The starting design is a nanobody modelled against a mostly helical face of the alkaline shock protein from Brochothrix. Its CDR2 rests on one helix, while CDR3 reaches across to a neighbouring helix and the loop that follows it.

Target sequence: MVQALNHEELGQVEVAPEVLGVIASIAASEVEGVVDMHGTFYNALAEKFGRVNYTKGVKIDMINDAIVVDVYVTVAYGKAIPLVAEAVQENVQSTIYTMTNLDIREVNIHVVDIQIVKHA

Starting nanobody: EVQLVESGGGLVEAGGSLRLSCVASGLTSSIKAMAWFRQVPGQEREFVSHIIVLSGRTYYADSVKGRFTISRDNAKNAMYLQMNELKPDDTAVYYCAALRRIGLPRLSPDSVDFWGQGTQVTVSS

Folding the sequences together gives this model.
């Protein structure tokens, strides 16, 4: 469990890593140029609250009390990969912050495939 | 459906300023980003600036950076473009645009889901 809000007035609010994974997956898929979320999974080394949590194309890990997000995406052919990756990083970080008040230490983007997207 | 209505265009002398406004209505909760484009007759619509609704991050075309400022009022579903130090080359029809997806820093017109009707900006020398 990740403590999202530390408002001492009413108690604690905790957010499951799986919820962070869902938020991150949706935020990444909102970015133009992201075709699909690709589920490549590997375990991160454990820490205090630590187990690796997977949601489609996202891995959430706790390392030294910091939240690390790994995002695995397929990018549309013809899009500038560095720009797509930057937009994903920014949208994931800001969406998690807005929804949970958690600051993410790092968002790592893994472009694992390129696909041609046809529009009718 | 989202409808976008621009205002604030007009005639201004070089070096002057104008402030464009765009008000969104309809299914505005679907909007993730809003943008300004401009078009000179016979040319494609050119990206000017855009703003991400959630984060407030802003992006500008190189030709307007430092002179134009995009902003948004979430309560009014309104977006603004403050245009300073206007040049004759800024003469165009300016379009408000809205996107259901987070666009890349330099938007293509193909990324836009909803367009306004446009407002004329004319900069005289």
């Amino acid at each position: 469990m990740v403590q999202a809000l530390n408002h001492e007035e009413l108690g604690q609010v905790e957010v499951a890593p799986e919820v962070l994974g869902v938020i991150a997956s949706i935020a990444a898929s909102e970015v133009e140029g992201v075709v699909d979320m690709h589920g490549t999974f590997y375990n991160a080394l454990a820490e205090k609250f630590g187990r690796v949590n997977y949601t489609k194309g996202v891995k959430i890990d706790m390392i030294n009390d910091a939240i690390v997000v790994d995002v695995y995406v397929t990018v549309a052919y013809g899009k500038a990969i560095p720009l797509v990756a930057e937009a994903v990083q920014e949208n994931v970080q800001s969406t998690i912050y807005t929804m949970t008040n958690l600051d993410i230490r790092e968002v790592n983007i893994h472009v694992v495939d390129i696909q041609i997207v046809k529009h009718a | 459906e989202v409808q976008l209505v621009e205002s604030g265009g007009g005639l201004v002398e070089a070096g002057g300023s104008l402030r464009l406004s765009c008000v969104a209505s309809g299914l505005t909760s679907s909007i993730k980003a809003m943008a300004w484009f401009r078009q000179v007759p016979g040319q494609e619509r050119e990206f000017v600036s855009h703003i991400i609704v959630l984060s407030g991050r802003t992006y500008y075309a190189d030709s307007v950076k430092g002179r134009f400022t995009i902003s948004r009022d979430n309560a009014k579903n309104a977006m603004y473009l403050q245009m300073n130090e206007l040049k004759p080359d800024d003469t165009a029809v300016y379009y408000c645009a809205a996107l259901r997806r987070i666009g890349l820093p330099r938007l293509s017109p193909d990324s836009v889901d909803f367009w306004g009707q446009g407002t004329q900006v004319t900069v005289s020398s």

Residues are numbered sequentially along each chain, not by an antibody scheme. In CDR3, Arg101 and Ile102 hydrogen-bond to the target's backbone. Around them, binder Lys32 pairs with target Glu30, binder Ser111 with target Glu32, and binder Arg57 and Tyr59 with target Glu90. Every structure here, and every gain, loss or lack of effect, is computed rather than measured.

## Candidate 1: p.Arg101Phe

Binder Arg101 hydrogen-bonds to the backbone of target Ser29, Val31 and Val34. What happens with an aromatic ring in its place?

Prediction: The change is expected to reduce affinity, and the starting design remains the current lead. No reliable binding arrangement emerges, plausibly because phenylalanine offers nothing polar to these backbone groups.

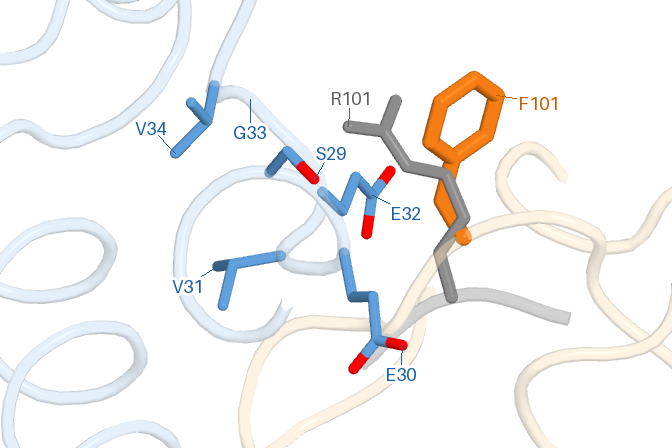
The p.Arg101Phe change beside target Ser29 to Val34, with the old side chain gray, the new one orange and target residues blue. Throughout, dashed lines are the polar contacts of just the one model drawn; some don't hold up in repeat predictions, and the text doesn't count them.

## Candidate 2: p.Ser55Ala

Ser55, in CDR2, only grazes target Ser94. Does removing its hydroxyl matter?

Prediction: The removal is predicted to be deleterious and is dropped. The binder can no longer be placed with confidence, a result that so faint a contact does not explain.

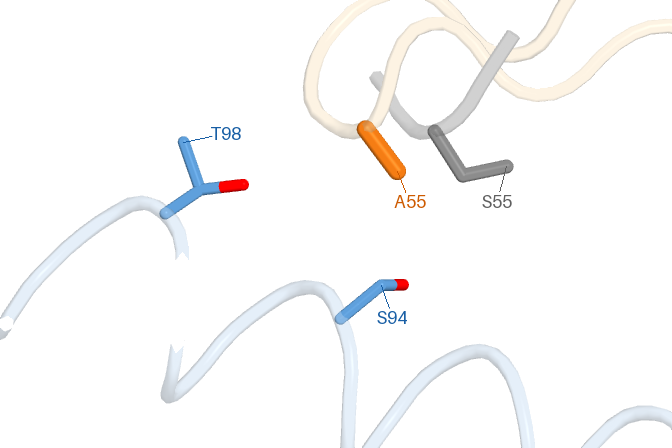
The p.Ser55Ala change with target Ser94 and Thr98.

## Candidate 3: p.Ile102Leu

Binder Ile102 forms backbone-to-backbone hydrogen bonds with target Glu30 and Glu32, and nestles against Glu30, Val31 and Asn91. How does its isomer leucine compare?

Prediction: Computed affinity decreases, so isoleucine stays. The complex becomes uncertain, perhaps because moving the branch point outward spoils a close fit.

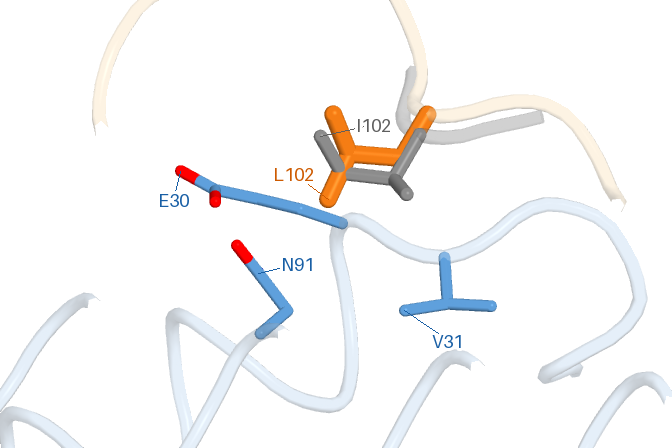
The p.Ile102Leu change with target Glu30, Val31 and Asn91.

## Candidate 4: p.Ile102Val

What if the same isoleucine, lying against target Glu30, Val31 and Asn91, is shortened to valine?

Prediction: Valine is predicted to be beneficial, and this candidate becomes the current lead. Its backbone bonds and packing partners are unchanged, so the contacts alone do not explain the gain. Unlike leucine, valine keeps the beta branch that favors an extended backbone, and its smaller size may fit more easily.

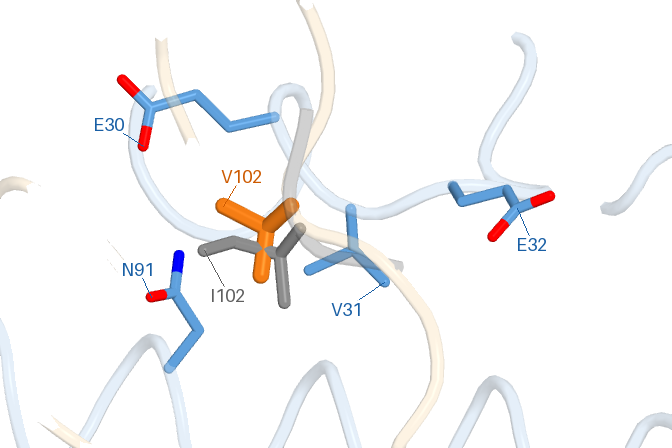
The p.Ile102Val change with target Glu30, Val31, Glu32 and Asn91.

## Candidate 5: p.Pro105Thr

Pro105, in CDR3, has no lasting contact with the target. What does threonine do here?

Prediction: It is expected to enhance affinity and is carried forward. Thr105 only brushes target Glu86 and Glu90, so the benefit may come from freeing the loop of proline's constraint.

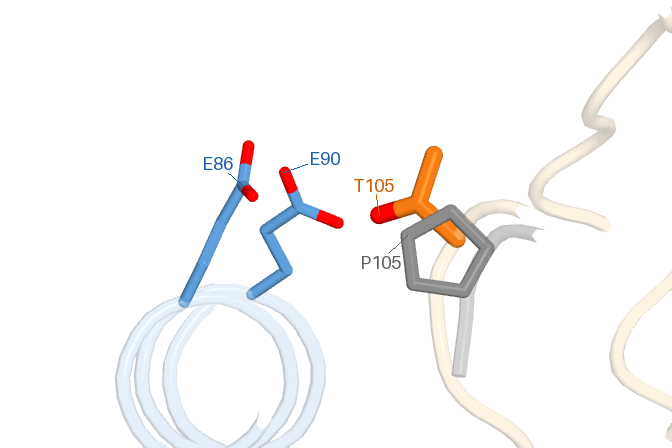
The p.Pro105Thr change with target Glu86 and Glu90.

## Candidate 6: p.Leu54Phe and p.Leu104Ile

In the current lead, Leu54 rests on target Thr95, and Leu104 on target Leu83 and Val84. What follows from making the first aromatic and the second beta-branched?

Prediction: The pair brings a predicted gain, and both changes are kept. Phe54 spans target Thr95, Thr98 and Met99, while Ile104 retains only Leu83. The ring's broader coverage of the helix is a plausible cause, but neither change is tested alone.

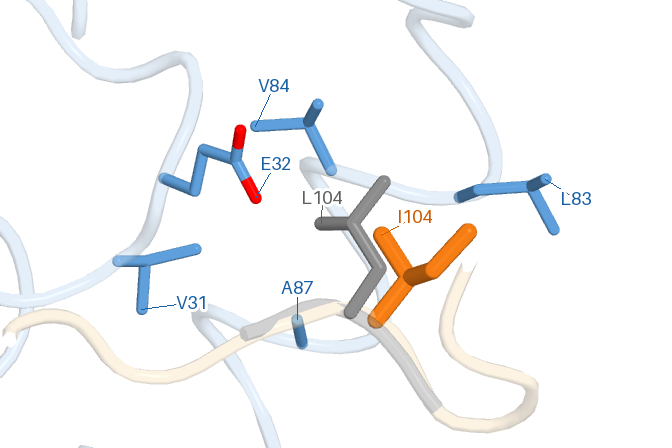
The p.Leu104Ile change with target residues including Leu83, Val84 and Ala87.

## Candidate 7: p.Arg101Lys

Binder Arg101 still bonds to the backbone of target Ser29, Val31 and Val34, and now also leans on Glu32. How does lysine fare there?

Prediction: The swap is predicted to be neutral, leaving the current lead as it is. Lys101 lies against Glu32 but loses the backbone bonds. Given the phenylalanine result, a flexible, positive side chain may matter more than those bonds.

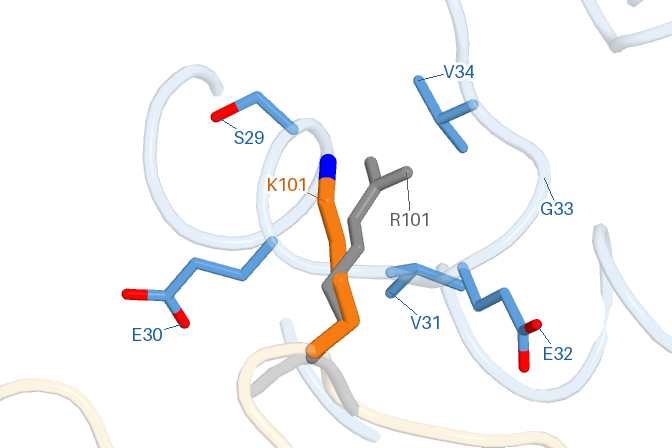
The p.Arg101Lys change beside target Ser29 to Val34.

## Candidate 8: p.Val102Pro

Binder Val102 pairs its backbone with target Glu30 and Glu32, and also contacts Val31 and Asn91. What is the effect of proline, which is similar in size?

Prediction: Modelled affinity decreases sharply, and valine stays. No dependable complex is found. Proline lacks a backbone NH and restricts the chain's shape, which probably disrupts the pairing.

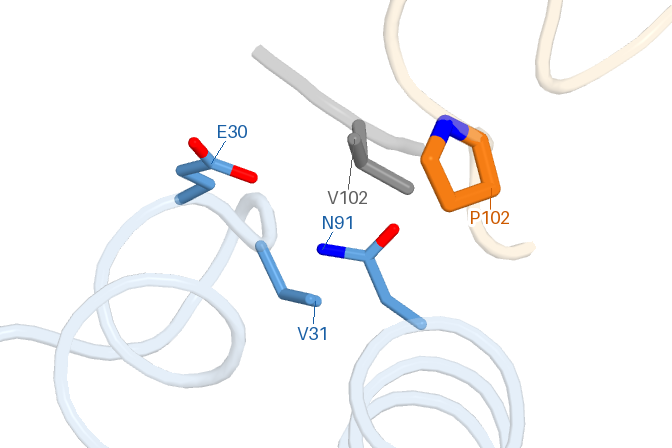
The p.Val102Pro change with target Glu30, Val31 and Asn91.

## Candidate 9: p.Ile52Tyr and p.Ile104Ser

Binder Ile52 scarcely reaches target Asn91, while binder Ile104 sits on target Leu83. What if they become a larger tyrosine and a smaller serine?

Prediction: Together they are predicted to be severely damaging, and neither is kept. The nanobody docks differently, with Tyr52 against target Glu90 and Ser104 against Leu83 and Val84. Added bulk at 52, lost hydrophobicity at 104, or both could be responsible.

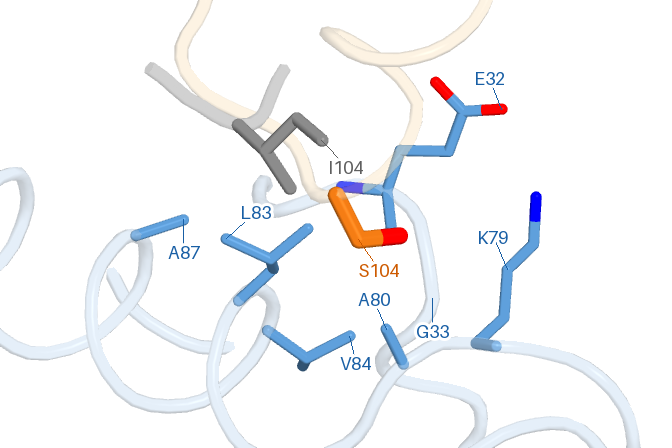
The p.Ile104Ser change with target residues including Leu83, Val84 and Ala87.

## Candidate 10: p.Ser55His and p.Arg101Lys

In the current lead, Ser55 lies against target Ser94, and Arg101 contacts target Glu32 and the nearby backbone. How do histidine and lysine perform together?

Prediction: The combination is predicted to be advantageous and becomes the current lead. His55 hydrogen-bonds to target Asn91 and covers Ser94, Thr95 and Thr98, while Lys101 keeps only the Glu32 contact. Elsewhere, binder Lys32 gains packing against target Glu30, and binder Arg57 a hydrogen bond to target Ser94. Since lysine alone is about neutral, histidine's polar ring probably supplies the benefit.

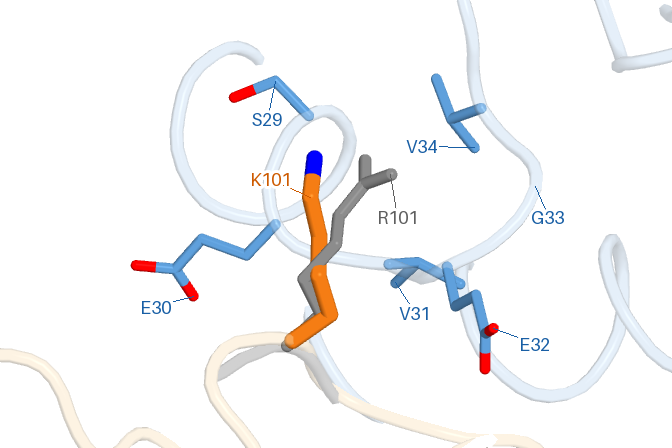
The p.Arg101Lys change in this pair, beside target Ser29 to Val34.

## Candidate 11: p.His55Ser and p.Thr105Glu

Binder His55 engages target Asn91, Ser94, Thr95 and Thr98, whereas Thr105 skims target Glu86 and Glu90. What comes of restoring serine at 55 and putting glutamate at 105?

Prediction: A large predicted loss follows, and both changes are discarded. Ser55 reaches only Ser94, and Glu105 brings its negative charge close to that of Glu86. Binder Lys101 gains a bond to the backbone of target Ser29, but Arg57 loses its bond to Ser94 and Tyr59 its packing against Glu90. Reduced contact and charge repulsion may both contribute.

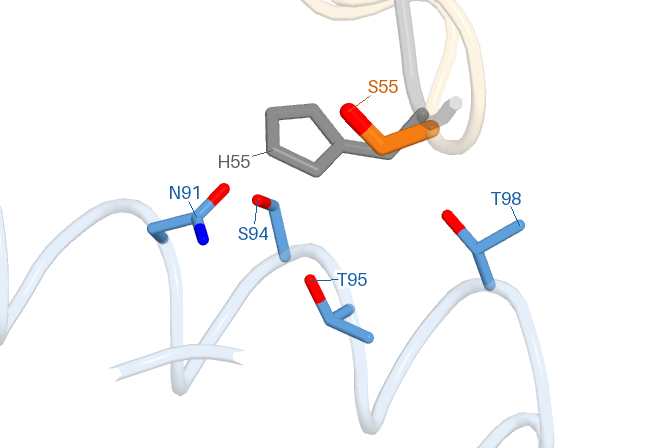
The p.His55Ser change with target Asn91, Ser94, Thr95 and Thr98.

## Candidate 12: p.Tyr59Ala and p.Thr105Ser

Binder Tyr59 presses against target Glu90 and hydrogen-bonds to it, while Thr105 lightly touches target Glu86 and Glu90. What does trimming both do?

Prediction: This is expected to reduce affinity, so the current lead stands. Ala59 makes no stable contact, and Ser105 only grazes target Leu83 and Glu86. Losing tyrosine's hold on Glu90 is a likely cause, though the two changes are not separated.

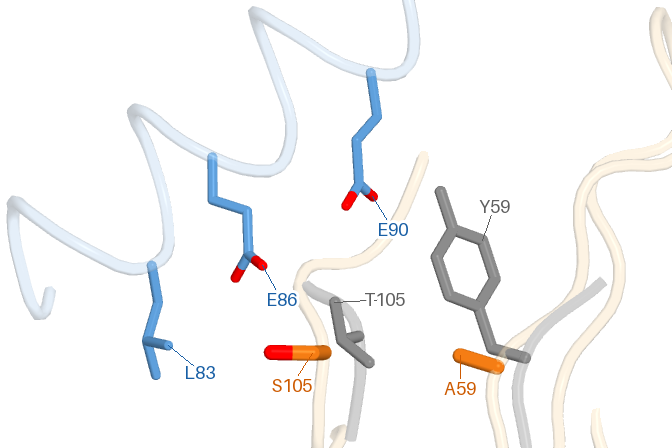
The p.Tyr59Ala and p.Thr105Ser changes with target Leu83, Glu86 and Glu90.

## Candidate 13: p.Arg57Lys and p.Tyr59Trp

Binder Arg57 forms a salt bridge with target Glu90 and a hydrogen bond with Ser94, and Tyr59 also bonds to Glu90. How do another cation and another aromatic compare?

Prediction: They are predicted to be deleterious and are not adopted. Both still lie against Glu90, but those polar interactions disappear. This suggests that the site depends on well-placed hydrogen-bond donors.

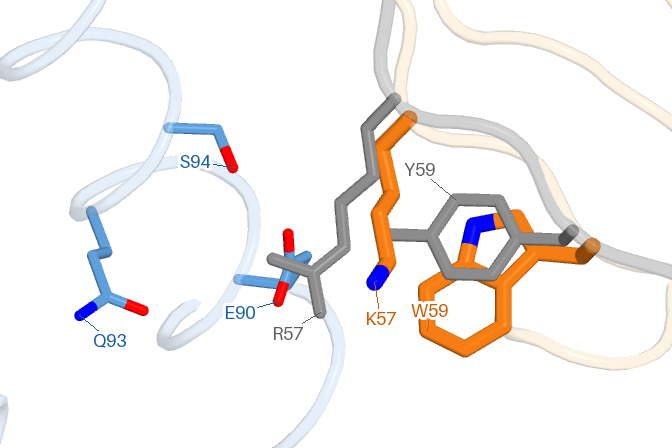
The p.Arg57Lys and p.Tyr59Trp changes with target Glu90, Gln93 and Ser94.

## Candidate 14: p.Phe54Pro

Binder Phe54 covers target Thr95, Thr98 and Met99. What happens when proline replaces it?

Prediction: Expected affinity decreases steeply, so phenylalanine remains. Pro54 hardly reaches Thr98, and binder Lys32 loses its packing against target Glu30, although Thr105 gains a hydrogen bond to target Glu86. Proline probably leaves the patch uncovered and may also distort CDR2.

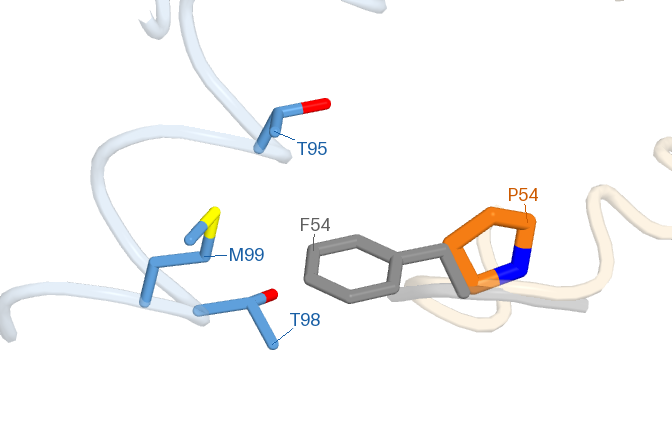
The p.Phe54Pro change with target Thr95, Thr98 and Met99.

## Candidate 15: p.Val102Ala and p.Thr105Gly

Binder Val102 fits against target Glu30, Val31 and Asn91, with backbone bonds to Glu30 and Glu32, while Thr105 just reaches target Glu86 and Glu90. What if both shrink?

Prediction: The pair is predicted to be highly damaging and is set aside. The binder's placement becomes uncertain. Alanine may underfill the site and glycine may loosen the loop, but their effects cannot be told apart.

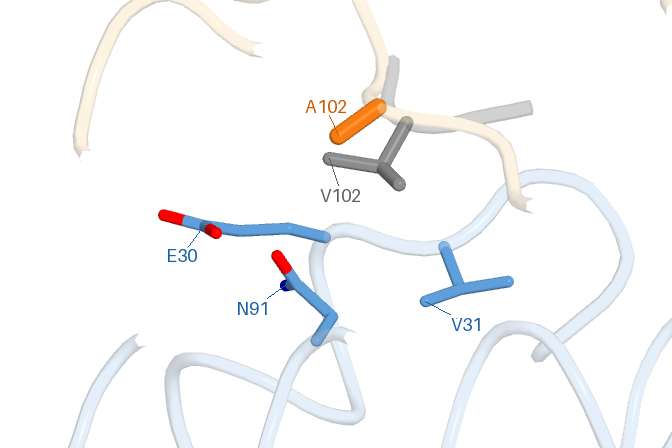
The p.Val102Ala change, overlaid on the earlier design's pose, with target Glu30, Val31 and Asn91.

## Candidate 16: p.Ile104Arg

Binder Ile104 contacts target Leu83, on a helix that also carries Glu86. How does a long, positive arginine fare?

Prediction: Arginine is expected to reduce affinity greatly, and isoleucine is retained. No convincing bound arrangement remains, possibly because a bulky, charged group suits the hydrophobic surface around Leu83 poorly.

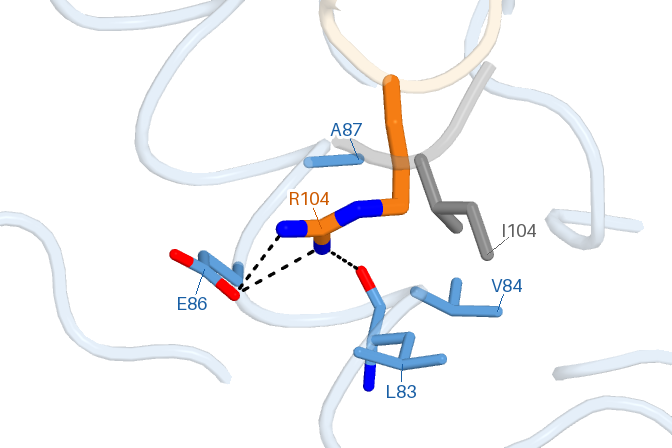
The p.Ile104Arg change with target Leu83, Val84, Glu86 and Ala87.

## The resulting design

Candidate 10 is the best overall, carrying p.Leu54Phe, p.Ser55His, p.Arg101Lys, p.Ile102Val, p.Leu104Ile and p.Pro105Thr. It shows a large predicted gain over the start, and its interface is modelled with confidence.

Final nanobody: EVQLVESGGGLVEAGGSLRLSCVASGLTSSIKAMAWFRQVPGQEREFVSHIIVFHGRTYYADSVKGRFTISRDNAKNAMYLQMNELKPDDTAVYYCAALRKVGITRLSPDSVDFWGQGTQVTVSS

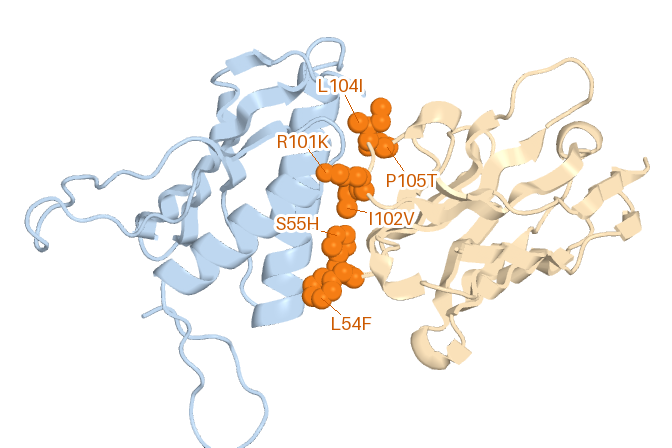
The whole final complex, with the target pale blue, the binder pale orange and side chains that differ from the start as orange spheres.

## What this target wants

In CDR3, the predictions favor a compact, beta-branched valine at 102, its backbone paired with target Glu30 and Glu32. They also favor arginine or lysine at 101 and a hydrophobic side chain at 104 against target Leu83. At the interface's edge, threonine is preferred to proline at 105.

In CDR2, they favor phenylalanine at 54 and histidine at 55, covering the target helix from Asn91 to Met99, with Arg57 and Tyr59 holding target Glu90. Binder Lys32 and Ser111 add polar contacts to target Glu30 and Glu32, though neither is varied.

The predictions argue against proline at 54 or 102, leucine at 102, alanine at 55, phenylalanine at 101 and arginine at 104. With less certainty, because the evidence comes from paired changes, they also discourage a negative charge at 105 and replacements that give up the polar bonds to target Glu90.